Researcher: The target is ribosomal-protein-alanine N-acetyltransferase from Bacillaceae.

Target sequence: MDDQQYIFKKMTQQQAEEIAYKWHYPGEYSFYDMEADEEDLEEFLDADQRADDYYVVEENGQLMGFFNFHQKQNGKVEIGLGMKPEYTGKGRGLDFLQAGLELAIKTYCPSAVTLSVAAFNKRAIRLYQKAGFVVVGTFIQNTNGGSYDFVSMEWKLRE

Starting minibinder sequence: MSEEDFEGRLEVYVRDDEGRRLAEDVSAEQLESRLFFLFVTVRGRDPETGEPYIRIFLPSREPRRFTAEEVARIRREVLEIVRRER

Structure prediction before any mutation:
Amino acid sequence: MDDQQYIFKKMTQQQAEEIAYKWHYPGEYSFYDMEADEEDLEEFLDADQRADDYYVVEENGQLMGFFNFHQKQNGKVEIGLGMKPEYTGKGRGLDFLQAGLELAIKTYCPSAVTLSVAAFNKRAIRLYQKAGFVVVGTFIQNTNGGSYDFVSMEWKLRE
Amino acid sequence: MSEEDFEGRLEVYVRDDEGRRLAEDVSAEQLESRLFFLFVTVRGRDPETGEPYIRIFLPSREPRRFTAEEVARIRREVLEIVRRER
Repeated sequence: MDDQQYIFKKMTQQQAEEIAYKWHYPGEYSFYDMEADEEDLEEFLDADQRADDYYVVEENGQLMGFFNFHQKQNGKVEIGLGMKPEYTGKGRGLDFLQAGLELAIKTYCPSAVTLSVAAFNKRAIRLYQKAGFVVVGTFIQNTNGGSYDFVSMEWKLRE
Repeated sequence: MSEEDFEGRLEVYVRDDEGRRLAEDVSAEQLESRLFFLFVTVRGRDPETGEPYIRIFLPSREPRRFTAEEVARIRREVLEIVRRER
């Protein structure tokens, strides 16, 4: 059996800047470049806004992704995540997501984990569904100079 | 470094028809009868910087059935890795 290990550490400013400025996704997925979303970029680059809720993920000493967590008043935790571009498309998404869910559970003990994903990103939606997320709503968000359809998804811990 | 600084904890997810996670340890009978993601988490500190980290071991990339013997072996292997790296 492959030994899969993920090491989670608090994100440093240098790592935030690398992710924000150096990570570029191919084709239509450039929508997810941090520079393409001004609001996300501002939060990423501001250490006070990141607080202790931003983590990098290392595998074999290599930065391979990140997670951020936003606690909600209703006991739910909203997550943001990204894999380093060269790690995407290689069948690593499910185990990466599962490791981040485990971290969220250990850290925040939430009743549910939520996320939002652009409706065009069918690959990510299928991945989230495979991990047990279900669609709970849709909304329109103004970002990247336009209006885009988003899907809200939720993963519930069993009570 | 004391053993309390390194802690292996077996946590088991069951993916049911509703996609819900069952937290906590499960019995050997349940392990063999259901599909699981199996995790072992360990807290530590970088010996040079003192910064805390969480290491998460995943023995499998996909949910599958595990025997009680496999789970026990996996726990021992993780504990050996942690002790060797102390």

Modeller: All structures and binding effects here are computed, and would need experiments to confirm them.

Researcher: What do the binder edits R21W and F57H do together?

Modeller: The design ranks far worse than the starting sequence, our baseline. In the binder, Arg21 on strand 2 rests against target Ile105, and Phe57 on strand 4 against target Gln5. With tryptophan and histidine there, no reliable binding pose emerges, and neither edit can be blamed alone.

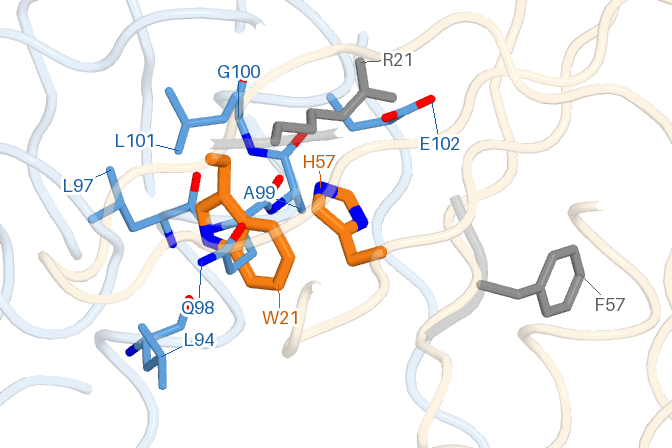
R21W and F57H are laid onto the baseline pose near target Leu94, Gln98 and Glu102, with old side chains gray, new ones orange and target residues blue. Here and below, any dashes link polar atoms that lie close in one sampled model; the discussion ignores those that don't recur across predictions.

Researcher: How about R20E with F37E?

Modeller: The modelled interaction gets much weaker. Binder Arg20 sits near the like-charged target Arg158, so reversing its charge looks reasonable. But Phe37, on binder strand 3, covers target Leu94 and Gln98, and glutamate may replace that ring poorly. The new contacts are too uncertain to tell.

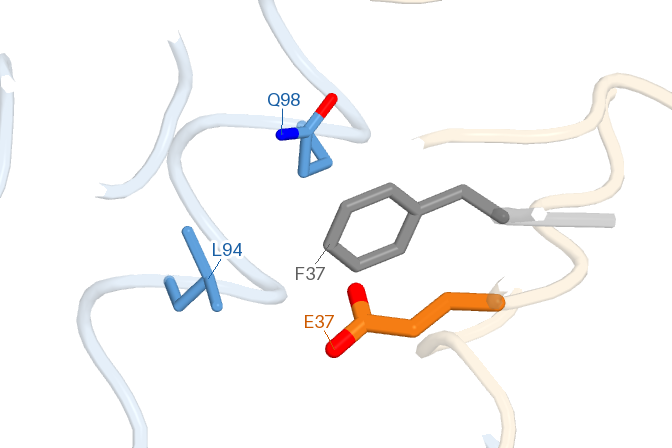
F37E is overlaid on the baseline pose beside target Leu94 and Gln98.

Researcher: And R21V alone?

Modeller: It underperforms badly in silico, with no dependable placement on the target. Arginine's long hydrocarbon stem may give it a reach toward target Ile105 that short, branched valine lacks.

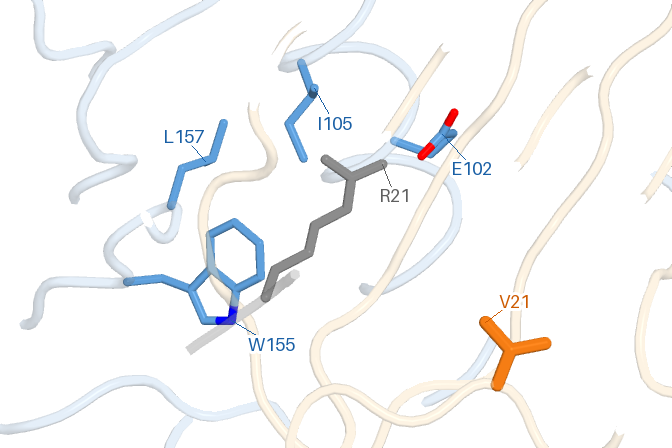
R21V appears on the baseline pose with target Glu102, Ile105 and Trp155.

Researcher: What happens with I54K and P59L?

Modeller: That design ranks far worse. Ile54, on binder strand 4, makes a backbone hydrogen bond with target Phe8 and nestles against Leu103, while the binder's loop residue Pro59 only grazes target Met1. The pose becomes uncertain, plausibly because lysine brings a charge into a hydrophobic patch.

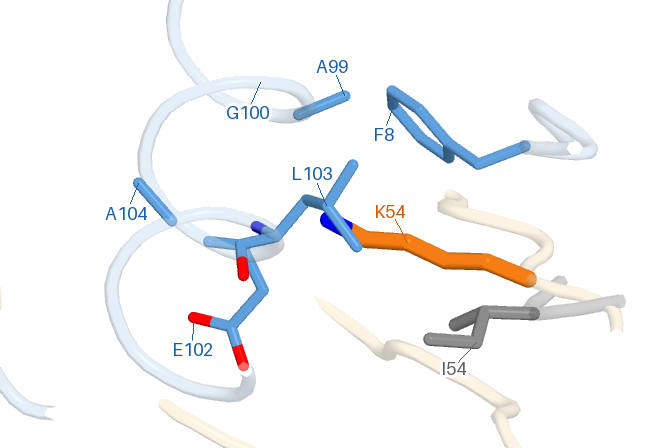
I54K is placed on the baseline pose near target Phe8, Ala99 and Leu103.

Researcher: What does A68L do in the binder's second helix?

Modeller: It makes the modelled interaction much weaker. Ala68 has no lasting contact with the target, yet the leucine variant has no convincing pose. The contacts don't explain this.

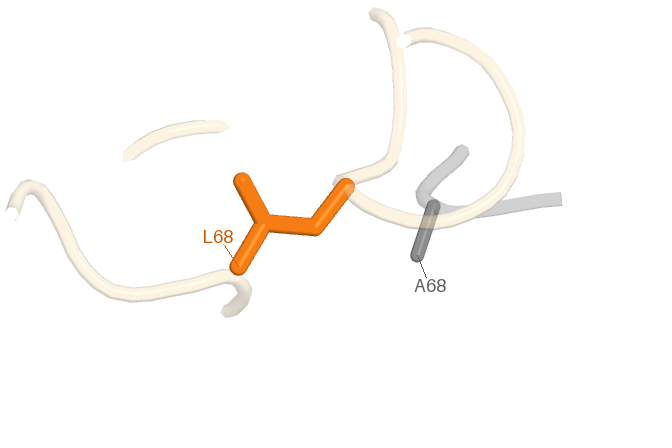
A68L is shown on the baseline pose, with no target residue close enough to draw.

Researcher: How do R15D and R21D fare?

Modeller: Far worse than the baseline, and without a trustworthy pose. Arg15, on binder strand 1, has no steady partner, whereas Arg21 touches target Ile105. Two new acids near target Glu102 could be repelled, and aspartate is also a poor strand former.

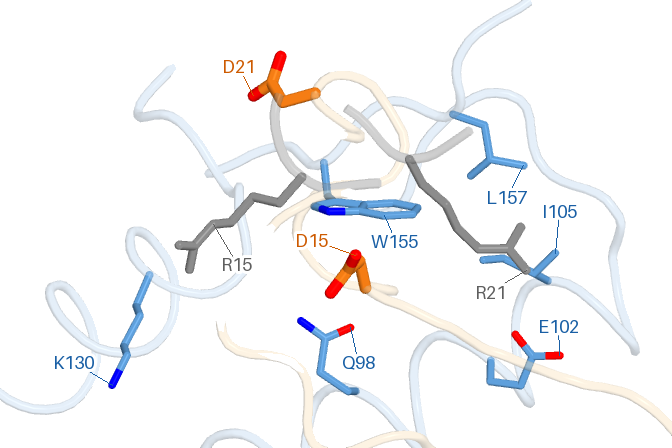
R15D and R21D are superimposed on the baseline pose near target Gln98, Glu102 and Ile105.

Researcher: What about S60V?

Modeller: It underperforms by a wide margin in silico. Ser60 lies in a binder loop without a persistent target contact, so no lost interaction accounts for the valine variant's unresolved pose.

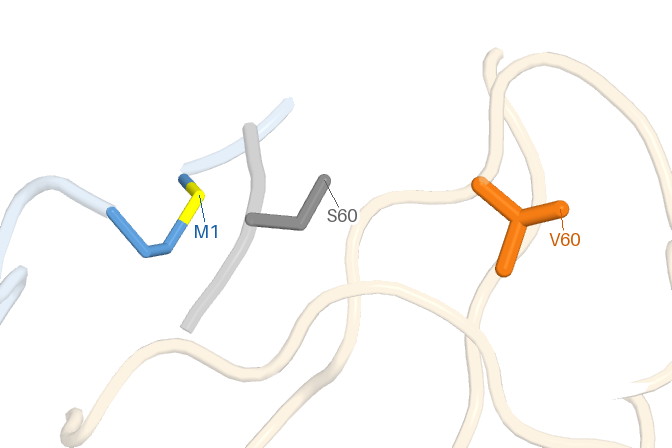
S60V is laid onto the baseline pose beside target Met1.

Researcher: And I81V, in the binder's second helix?

Modeller: It ranks far worse too. Ile81 doesn't consistently touch the target here, and the contacts leave it unclear why removing one methyl group makes the binder's placement unreliable.

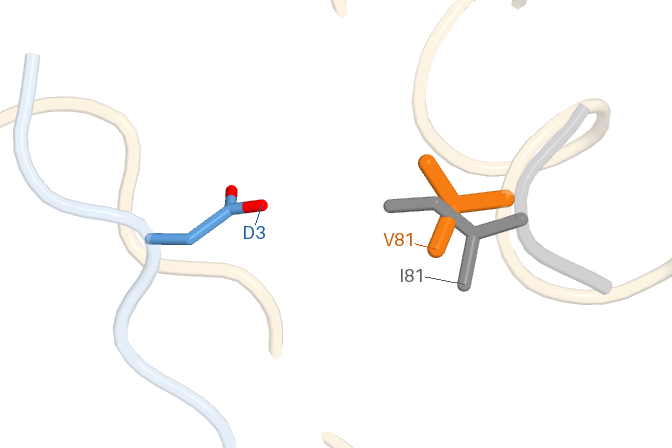
I81V appears on the baseline pose near target Asp3.

Researcher: Suppose F37Y is combined with I54K.

Modeller: The modelled interaction weakens sharply, and no clear pose remains. Tyrosine adds a hydroxyl to the ring beside target Leu94 and Gln98, while lysine again replaces the partner of target Leu103. Both designs with I54K lose, which casts suspicion on it without isolating it.

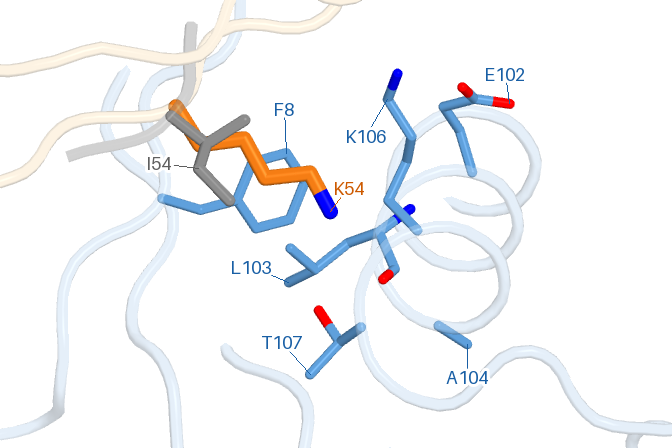
I54K is overlaid on the baseline pose among target Phe8, Leu103 and Lys106.

Researcher: What comes of F37H with P59H?

Modeller: The pair ranks far below the baseline. Histidine offers target Leu94 a smaller, more polar ring, and losing proline may loosen the binder loop near target Met1. Without a credible new pose, both explanations are guesses.

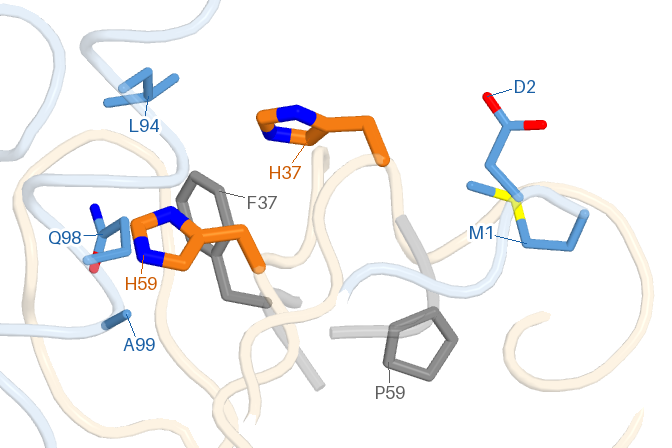
P59H and F37H are set on the baseline pose near target Met1, Leu94 and Gln98.

Researcher: And R21M with S60I?

Modeller: This ranks worse, though less drastically. Methionine keeps a long side chain where arginine meets target Ile105, and isoleucine enlarges a loop residue with no steady partner, but the pose is again uncertain. None of these replacements for binder Arg21 yields a better design.

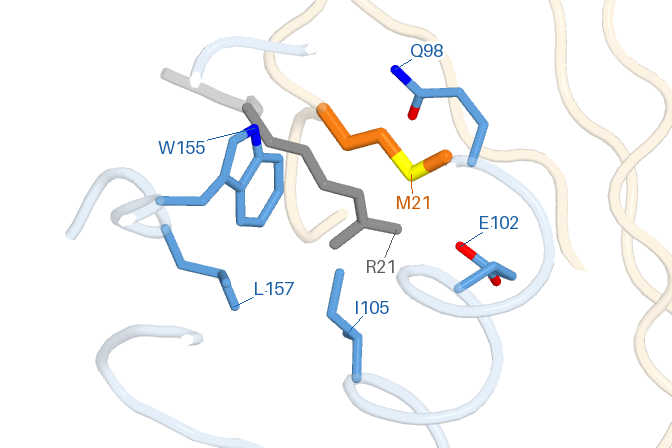
R21M is shown on the baseline pose with target Glu102, Ile105 and Trp155.

Researcher: How does R9E with T41N compare?

Modeller: It ranks about level, so the starting sequence remains the baseline. Thr41, on binder strand 3, touches and hydrogen-bonds to target Lys106; asparagine does the same with target Glu102 instead, perhaps an even trade. Binder position 9 has no stable contact either way, and binder Ile81 gains one with target Met1.

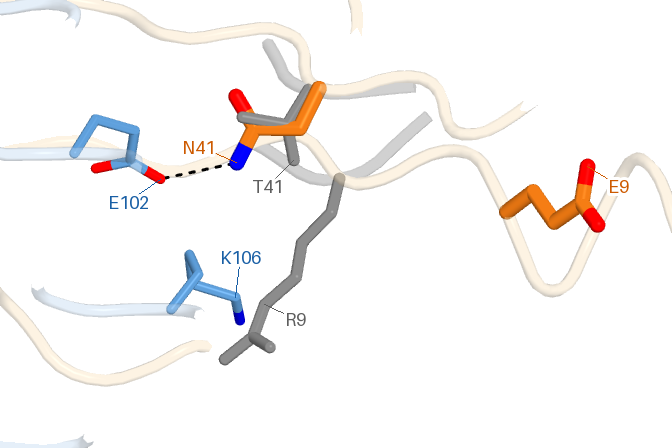
T41N and R9E are shown with target Glu102 and Lys106.

Researcher: What about the loop edits E18T and R61S?

Modeller: They underperform in silico, leaving no well-defined pose. Binder Glu18 only brushes target Gly132, but Arg61 lies against target Arg92 and Asp95 and forms a salt bridge with the latter. Losing that bridge may cost more than relieving the repulsion from Arg92 returns.

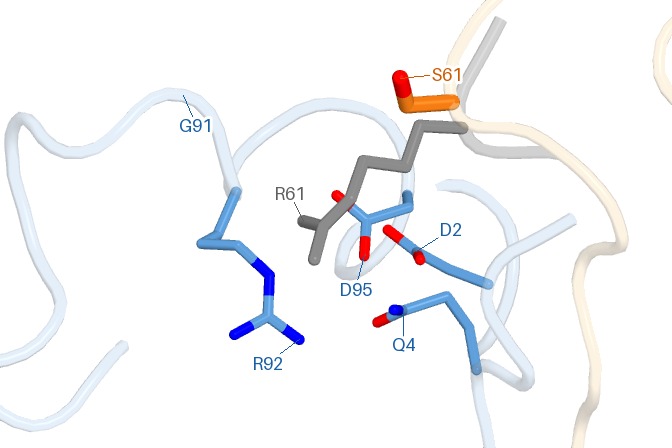
R61S is placed on the baseline pose near target Arg92 and Asp95.

Researcher: What does L35P do?

Modeller: It ranks far better and becomes the baseline. Neither leucine nor proline in this binder loop holds a target contact. Elsewhere, binder Arg20 leaves the like-charged target Arg158, forms a salt bridge with Glu102 and leans on Ile105, while binder Tyr13 stops packing against Glu102. Proline restricts the backbone, so it may act indirectly by settling the loop.

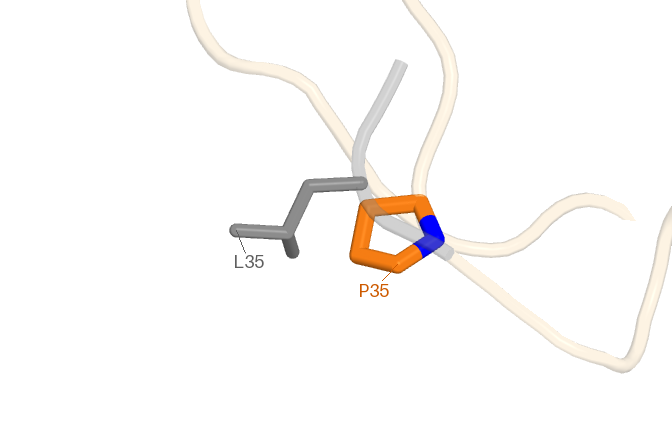
L35P is shown with no target residue near enough to draw.

Researcher: On that baseline, how do F39Y and T41M fare?

Modeller: The modelled interaction gets much weaker. On binder strand 3, Phe39 spans target Gln98 and Glu102; tyrosine hydrogen-bonds to Gln98 but gives up Glu102. Methionine reaches target Glu102 and Lys106, where threonine now only skims Lys106. Binder Arg20 loses its salt bridge and its Ile105 contact, and Arg15 its hydrogen bond to Gln98. New contacts, including a bridge from binder Arg21 to Glu102, apparently don't compensate.

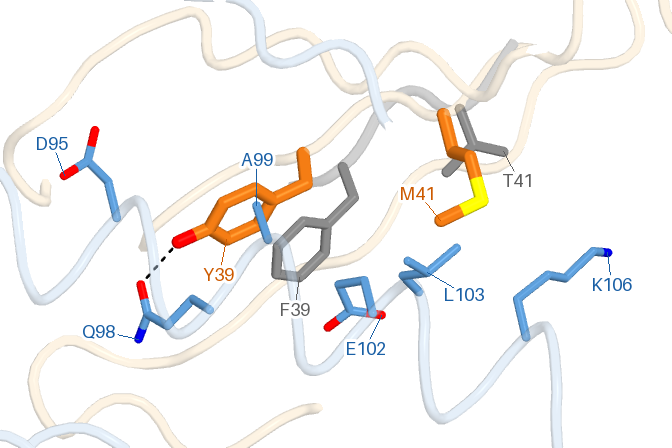
F39Y and T41M are shown with target Gln98, Glu102 and Lys106.

Researcher: And R20L with F37R?

Modeller: This design outperforms the baseline in silico, and both edits carry forward. Binder Leu20 gives up the bridge to target Glu102 but lies against Ile105 and Lys106, whose hydrocarbon portions may suit it. Binder Arg37 keeps the contact with target Gln98, so an aromatic ring isn't essential here.

The binder also gains contacts from Tyr13 to target Lys106, Arg15 to Ile105 and Glu51 to Lys9. It loses Glu11's salt bridge to target Lys106 and the links from Arg15 and Phe39 to target Gln98. The credit can't be divided between the edits.

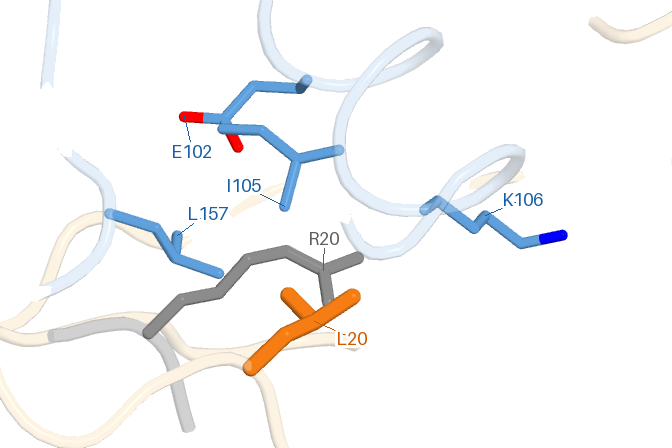
R20L is shown beside target Glu102, Ile105 and Lys106.

Researcher: What happens with E11W and R43Q?

Modeller: They rank far worse, although the local changes look attractive. Tryptophan on binder strand 1 presses against target Lys106, which glutamate hardly reaches, and glutamine on strand 3 replaces a like-charge approach to that lysine with a hydrogen bond. However, binder Tyr13 and Leu20 lose Lys106, and Arg15 loses target Ile105. Binder Leu20 shifts to target Glu102, and target Arg158 gains both a bridge to binder Glu18 and a like-charged neighbour in binder Arg21. The new side chains may displace more useful partners.

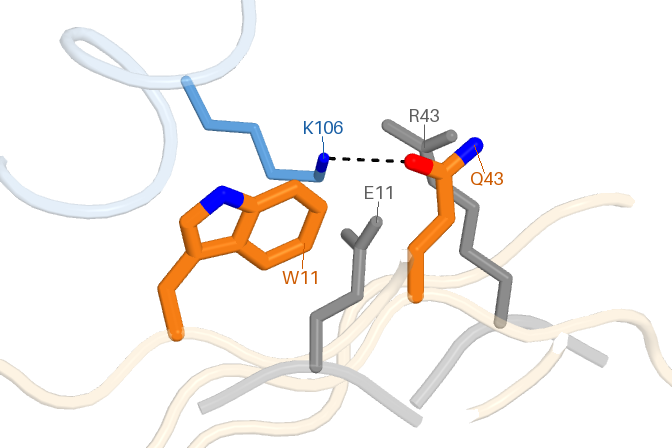
R43Q and E11W are shown with target Lys106.

Researcher: How about Q30E with F57G?

Modeller: The modelled interaction gets stronger, making this the baseline. Position 30, in the binder's first helix, has no regular target contact before or after. Binder Phe57 rests on target Gln5, whereas glycine only grazes Asp3, Gln4 and Gln5, and binder Ile81 now meets Gln5. Removing the ring may let the second helix approach, though a contribution from Q30E can't be excluded.

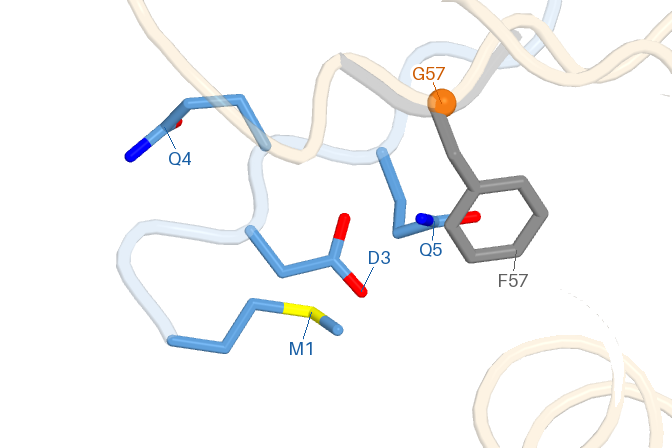
F57G is shown with target Met1, Asp3, Gln4 and Gln5.

Researcher: Which design is best overall?

Modeller: That one, which carries R20L, Q30E, L35P, F37R and F57G. It ranks far better than the start, and its interface is predicted with confidence.

Final sequence: MSEEDFEGRLEVYVRDDEGLRLAEDVSAEELESRPFRLFVTVRGRDPETGEPYIRIGLPSREPRRFTAEEVARIRREVLEIVRRER

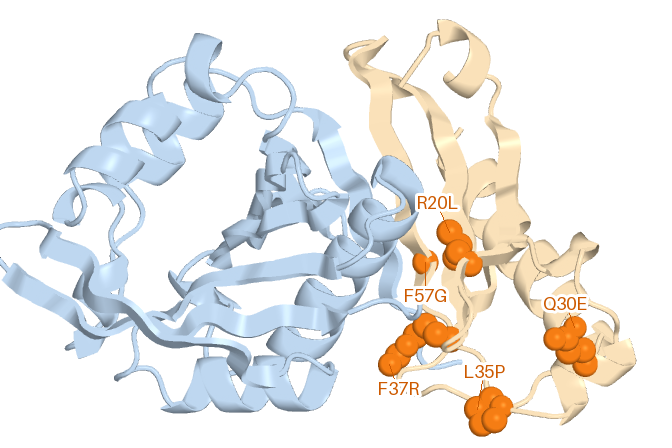
The final complex has the target in pale blue and the binder in pale orange, with side chains that differ from the start as orange spheres.

Researcher: So what does this target want from a binder?

Modeller: The predictions favor a strand that pairs with the target's own. Binder Ile54, Ile56 and Leu58 make backbone hydrogen bonds to target Phe8, Tyr6 and Gln4, while their hydrophobic side chains cover Tyr6, Phe8, Ala99 and Leu103. Binder Tyr53 and Arg55 lie over target Ile7, and the acidic Asp46 and Glu51 meet target Lys9.

Along the target's helix, they favor arginines opposite the acids: binder Arg61 at Asp95, and Arg15 at Glu102, where it also reaches Ile105 and Trp155. Binder Arg37 offers a long side chain to target Gln98, Phe39 offers a ring to Glu102, and Tyr13, Leu20 and Thr41 surround target Lys106. Proline at binder position 35 is the only edit shown to help on its own, while glycine at 57 appears in a favorable pair.

The predictions argue against shortening binder Arg21 to valine and, less certainly because those edits come in pairs, against a charge at 54, removing Arg61 or adding bulk around target Lys106. They also caution against assuming that positions without target contacts are free to change, or that a new hydrogen bond outweighs the contacts lost around it.